# A minibinder against a bacterial pyrophosphokinase

The target is bacterial 2-amino-4-hydroxy-6-hydroxymethyldihydropteridine pyrophosphokinase.

Target sequence: MALIALGSNLGDREAHLSGAVRALEQLPDSRCLGVSSWLQTAAVDAPPGSPPFLNGALLLDTTLPPHELLIALQRIETLAGRQRRTPNGPRTLDLDLILHGNSVLRGPELSLPHPRAHLRDFVLLPAAEVAPQLTHPLLQRSLAELRDELMLRAGEASSEPADAPTRDGPDDAASDASRNPAGEAPA

Starting binder: MSAVEYLRELMISMISIGPEETKREALEIMREAGGDADEVERRLNNAESFDDLSELLMEFVMELLAQ

Backbone model:
Amino acid sequence: MALIALGSNLGDREAHLSGAVRALEQLPDSRCLGVSSWLQTAAVDAPPGSPPFLNGALLLDTTLPPHELLIALQRIETLAGRQRRTPNGPRTLDLDLILHGNSVLRGPELSLPHPRAHLRDFVLLPAAEVAPQLTHPLLQRSLAELRDELMLRAGEASSEPADAPTRDGPDDAASDASRNPAGEAPA
Amino acid sequence: MSAVEYLRELMISMISIGPEETKREALEIMREAGGDADEVERRLNNAESFDDLSELLMEFVMELLAQ
């Protein structure tokens, strides 16, 4: 089973997300098992006035290998931008592969499990809604357990001094759509 | 708890304890697991963002599981 995170912050966000769900439902050797509700989140680390995101998650039963599924996700993203804008326009849809069965992969094009998903409420909340019992293969926790831990610890950070870490404080924590390169000290 | 389990807990708690405490705890865990302390510390110091640090902790877990 594969867990896919969805996001949109440009134009008709719900239309972009619904189009992505339909495209994912039509992938070969795949069946959609569920889709979360949409969660609105702030566009952190974006220019002032950036529109908020809608985020969600989709659970896919698939025999596509991780890299073939990644290529399919990238094609859906490209077609969503091309269908709504002229070629080379800004991207309006982000699809991320979060989990693919028990796969543990590290590579320049794909890392599984997604290395930040367990730190991001805009991923974990919709993921735990659609697949609460799905197990993170490296952390050996269910998505519901990871959600509960994140929400508990985010509450602890909110009651701490201002220099305590927040979900967006110390580094690049905006959406995966912005794809900020890691390793830069100042954000 | 095993070193792997300590690292898993650390990967979850890192958001509340922050990057510097996370690095300090990761160093202790890896040293007690038999890691080369200078090598582990160098890798931790090169992790300049939460993203880098989260990926490094995942690498430590994978390395310990491969032993």

All structures and binding effects described here are computed, not measured.

## The end of helix 1

Problem: In trial 1, how do I15->R in binder helix 1 and G18->A in the following loop change the starting design?

Solution: The pair is predicted to be harmful, so the start remains the reference, meaning the best design so far. R15 gains a salt bridge to target E156, while A18 has no stable contact. The binder shifts, and its I12 and M14 lose packing against target L146, E149 and L119, which may outweigh the new bridge.

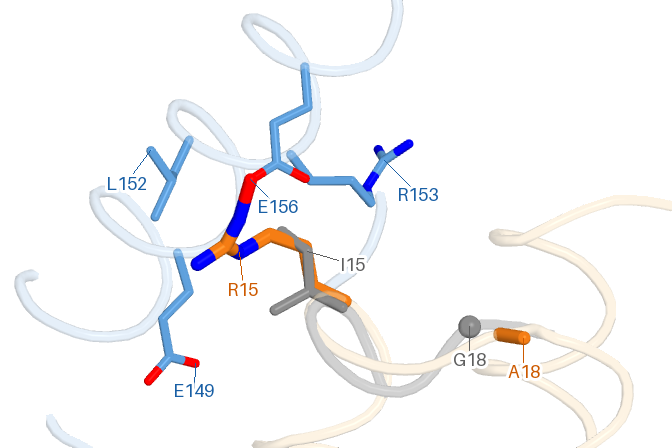
I15->R and G18->A near target L152, R153 and E156, with old side chains gray, new ones orange and target residues blue. Throughout, dashed lines are the polar contacts of just the one model drawn; the description keeps to bonds found in a majority of the models.

Problem: Trial 2 combines I15->L with E59->D in helix 4. What follows?

Solution: Together they are predicted to be beneficial, and both enter the reference. L15 lies against target L119, whereas I15 met target L150 and R153. D59 forms a salt bridge with target R106, where E59 had no lasting partner. Binder M11, I12 and M62 also gain hydrophobic contacts. This trial alone cannot divide the credit.

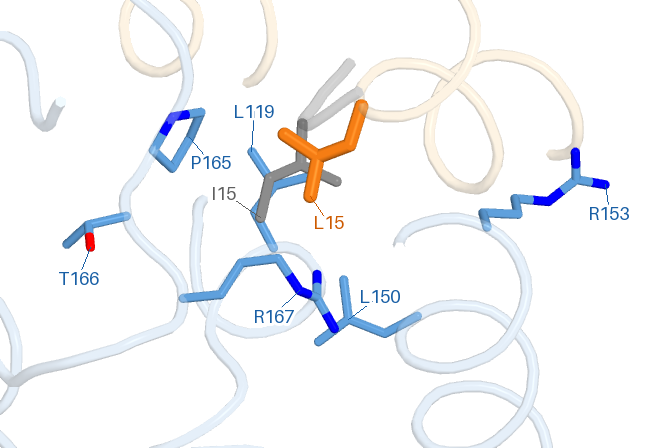
I15->L among target L119, L150 and R153.

## The acidic stretch of helix 4

Problem: What does E55->Q do in trial 3?

Solution: It is predicted to be deleterious and is dropped. Binder E55 forms salt bridges with target R106 and R116 and rests on target P115. Glutamine touches R106 and P115 but makes neither bridge. Since the two side chains are similar in size, the missing charge is the likely cause.

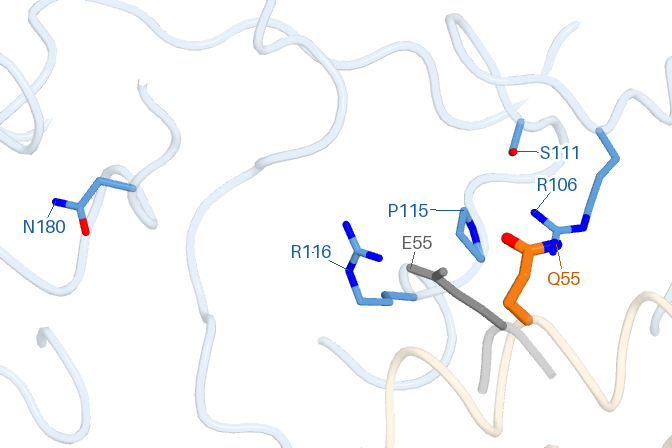
E55->Q beside target R106, P115 and R116.

Problem: Trial 4 lengthens an acidic side chain with D51->E. How does it fare?

Solution: The mutation is predicted to be harmful, so D51 stays. Aspartate pairs with target R116 and R120. Glutamate still touches R116 but loses both salt bridges, and the hydrogen bond from binder S54 to target H118 disappears. The extra methylene probably puts the charge out of position.

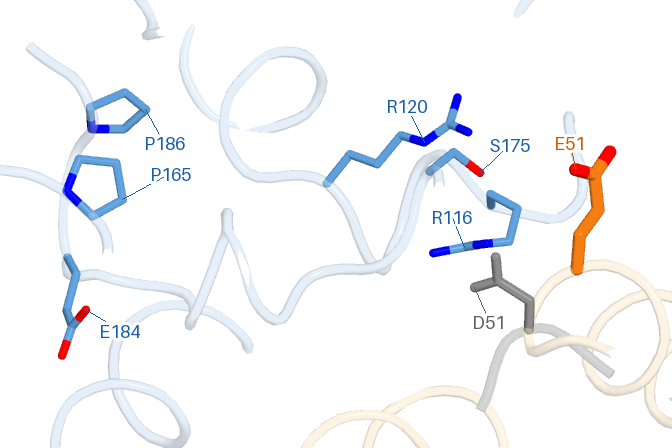
D51->E with target R116 and R120.

## The hydrophobic patch and its margins

Problem: In trial 5, what comes of V61->I in helix 4?

Solution: Isoleucine is predicted to be helpful and joins the reference. Both side chains sit against target L138, and no partners change. The added carbon may fill the space beside that leucine more snugly.

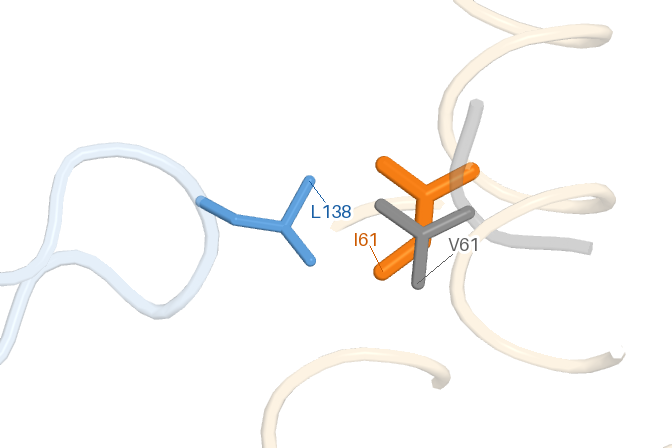
V61->I next to target L138.

Problem: Trial 6 makes the end of helix 4 more polar with L65->Q. What is the effect?

Solution: The change is predicted to be neutral, and the reference keeps L65. Neither side chain holds a contact with the target, which may explain the tolerance.

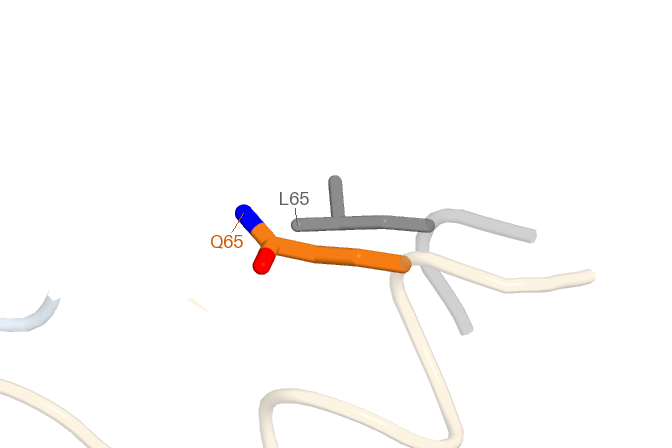
L65->Q, with no target residue near enough to show.

Problem: How does V4->I, early in helix 1, fare in trial 7?

Solution: It is predicted to be harmless but brings no gain, so V4 remains. Neither residue engages the target consistently. Unlike at binder position 61, the added carbon seems to have no target surface to cover.

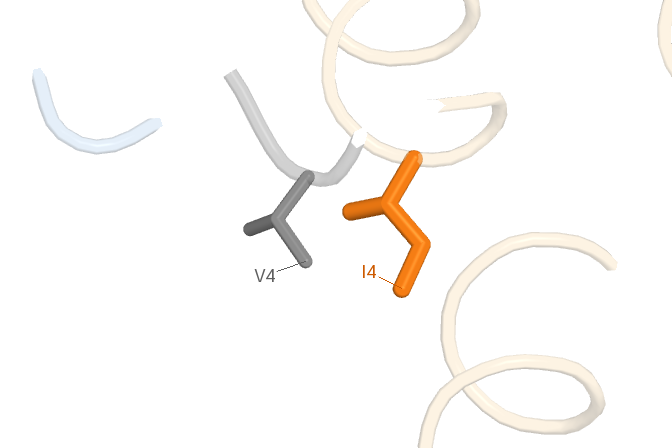
V4->I, with no target residue within drawing range.

Problem: Trial 8 swaps two isoleucines for their isomer, with I12->L in helix 1 and I61->L. What results?

Solution: The combination is predicted to be deleterious and is set aside. Binder I12 nestles against target R141, L146 and E149, and its backbone hydrogen-bonds to target R153. L12 retains only R141, while L61 still meets target L138. Binder M11 also loses its links to target H118 and L138. The losses suggest that shape matters at position 12, although neither mutation is tested alone.

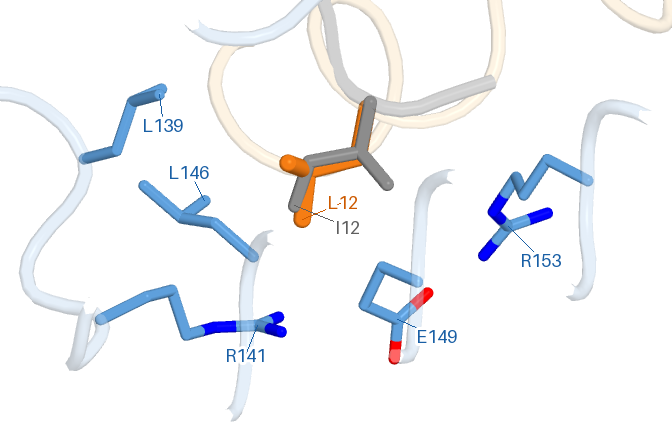
I12->L amid target R141, L146, E149 and R153.

## The surface around target R106

Problem: Trial 9 restores a starting residue with D59->E. How does that compare with the reference?

Solution: The reversal is predicted to be strongly harmful, so D59 is retained. Glutamate keeps the salt bridge to target R106 and adds packing there, while binder M62 loses touch with target L105. These modest changes do not fully explain so large an effect. The shorter acid may hold the arginine in a position that better suits its neighbours.

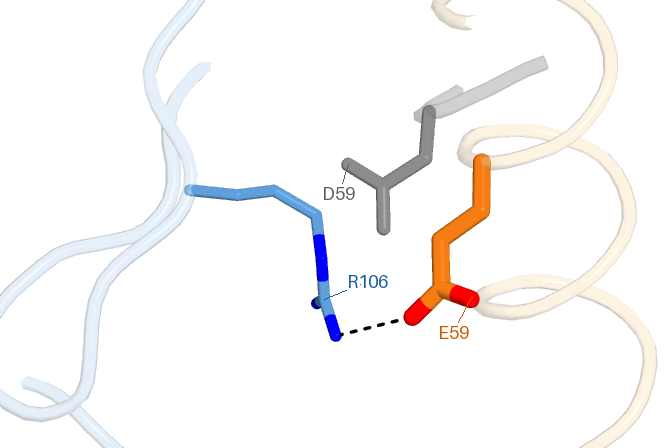
D59->E facing target R106.

Problem: What happens when trial 10 introduces a small polar residue with E55->S?

Solution: Serine is predicted to be harmful here and is not adopted. It only grazes target R106 and P115, and glutamate's salt bridges to target R106 and R116 are gone. As with glutamine, the loss of negative charge is a plausible cause, now with shorter reach as well.

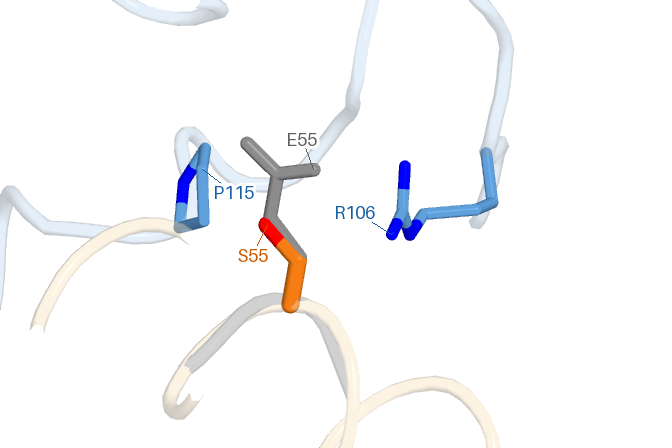
E55->S near target R106 and P115.

Problem: Trial 11 pairs R8->T in helix 1 with M62->Q in helix 4. What is the outcome?

Solution: This pair is predicted to be highly deleterious, and the reference stands. Binder R8 hydrogen-bonds to the backbone of target L138 and lies along L139 and Q140, whereas threonine reaches only L139. Binder M62 covers target V104, L105 and R106, whereas glutamine keeps only R106. The binder also shifts. Both helices lose contacts, so either mutation or both could be responsible.

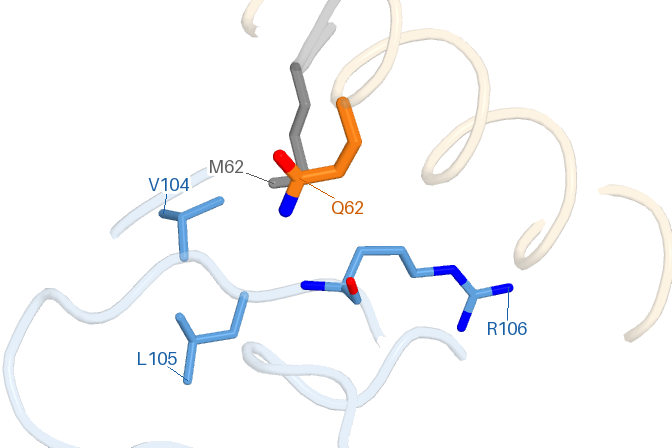
M62->Q alongside target V104, L105 and R106.

## The binding face of helix 1

Problem: In trial 12, M11->L exchanges one hydrophobic residue for another. How does the design respond?

Solution: Leucine is predicted to be very harmful, so M11 stays. Methionine spans target L138 and L139, and its backbone hydrogen-bonds to target H118. Leucine keeps just L139, and binder M58 and M62 lose packing against target R106 and L105, respectively. The flexible, unbranched methionine probably fits where a branched side chain cannot.

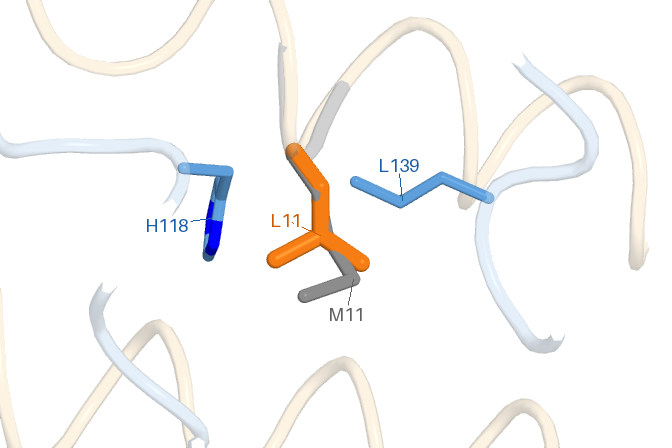
M11->L with target H118 and L139.

Problem: Trial 13 reverses a charge with E9->K. What does this do?

Solution: The reversal is predicted to be neutral, and E9 is kept. Its salt bridge to target R141 gives way to a glancing contact from lysine. That bridge apparently contributes little, perhaps because water competes for both charges.

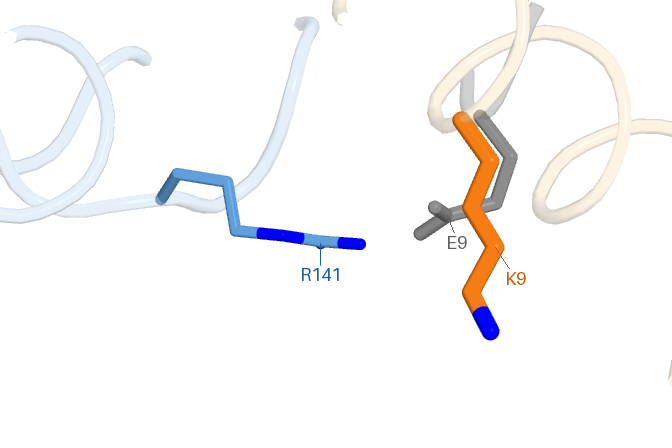
E9->K beside target R141.

Problem: What is the effect of adding an acid with S16->D in trial 14?

Solution: Aspartate is predicted to be deleterious, leaving S16 in place. Both residues lean on target R153, and no salt bridge forms despite the opposite charges. The contacts offer no clear reason for the decline.

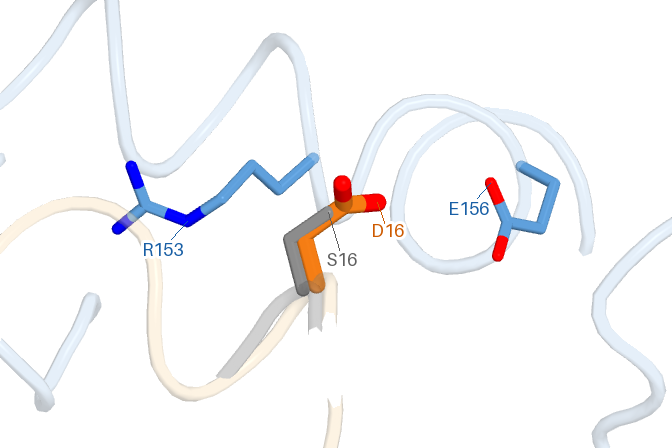
S16->D near target R153 and E156.

## Polar contacts and the periphery

Problem: Trial 15 repeats E55->Q, now in a reference that carries I61. How does it fare?

Solution: Here it is predicted to be strongly deleterious and is again discarded. The salt bridges to target R106 and R116 vanish, and binder M11, M58 and M62 lose packing against target L138, R106 and L105, respectively. New contacts from binder M58 and D59 apparently do not compensate. The charge may help seat the surrounding hydrophobic residues.

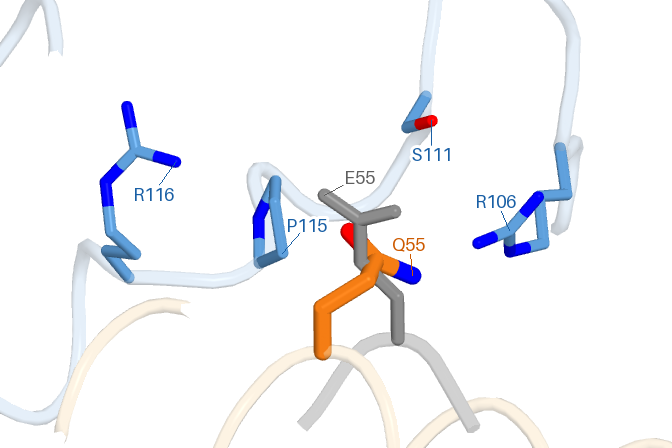
E55->Q among target R106, P115 and R116.

Problem: Trial 16 removes two charges with R8->L and D51->N. What follows?

Solution: The double mutation is predicted to be severely harmful and is not carried forward. L8 touches target L138 and L139 but lacks arginine's hydrogen bond to the target backbone. N51 trades the salt bridges with target R116 and R120 for a hydrogen bond to the backbone of target T166. Binder M11 and I12 also lose hydrophobic contacts. The cost cannot be assigned to either mutation alone.

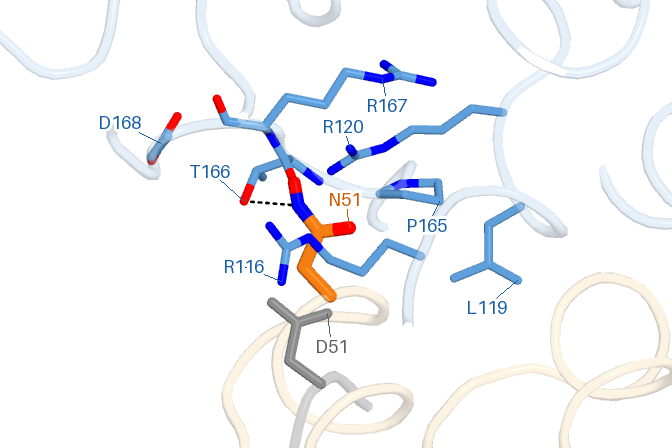
D51->N with target R116, R120 and T166.

Problem: In trial 17, what does P19->L in helix 2 do?

Solution: Leucine is predicted to be beneficial and becomes part of the reference. Neither residue makes a stable target contact, so the contacts do not explain the gain. Replacing the rigid proline might let the binder's own backbone settle more favorably.

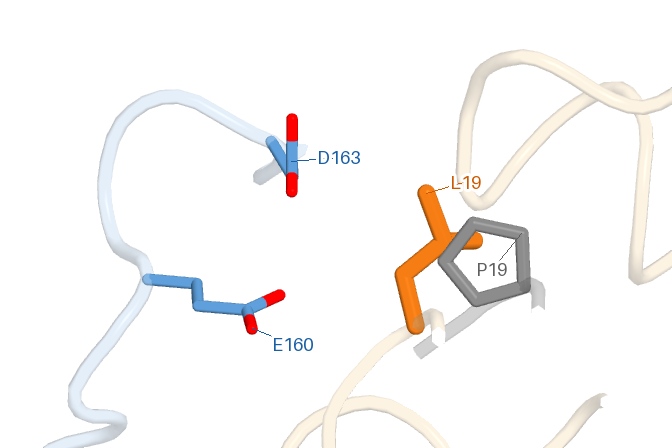
P19->L with target E160 and D163.

## The whole interface

The best design carries I15->L, P19->L, E59->D and V61->I, which together are predicted to be strongly beneficial relative to the start.

Final binder: MSAVEYLRELMISMLSIGLEETKREALEIMREAGGDADEVERRLNNAESFDDLSELLMDFIMELLAQ

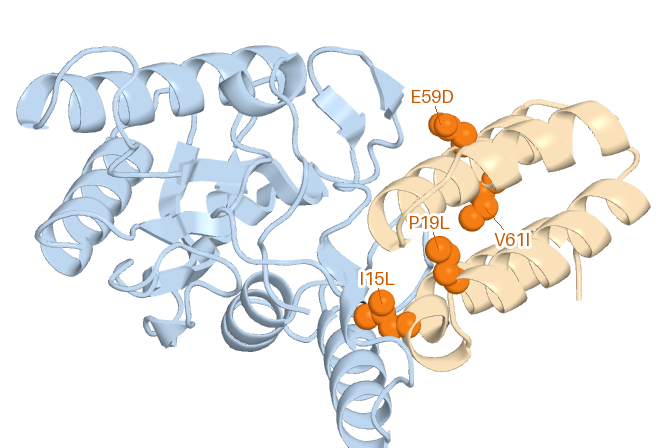
The final complex, with the target pale blue, the binder pale orange and side chains that differ from the start as orange spheres.

The predictions favor acids of particular lengths facing the target's arginines: aspartate at binder position 51 for R116 and R120, glutamate at 55 for R106 and R116, and aspartate at 59 for R106. Around target L138 and L139, they favor methionine at binder position 11 and isoleucine at 61. Leucine is preferred to proline at binder position 19, without a steady contact.

Binder R8, I12, L15 and M62 also appear worth keeping, though the evidence comes from paired mutations. Binder M14, S54 and M58 contribute modelled contacts but are untested, while positions 4, 9 and 65 tolerate the substitutions tried.

On the binder, the predictions argue against lengthening D51 or D59, neutralizing E55, replacing M11 with leucine, or putting aspartate at 16. Overall, they favor side chains whose reach and shape match this target as well as their charge.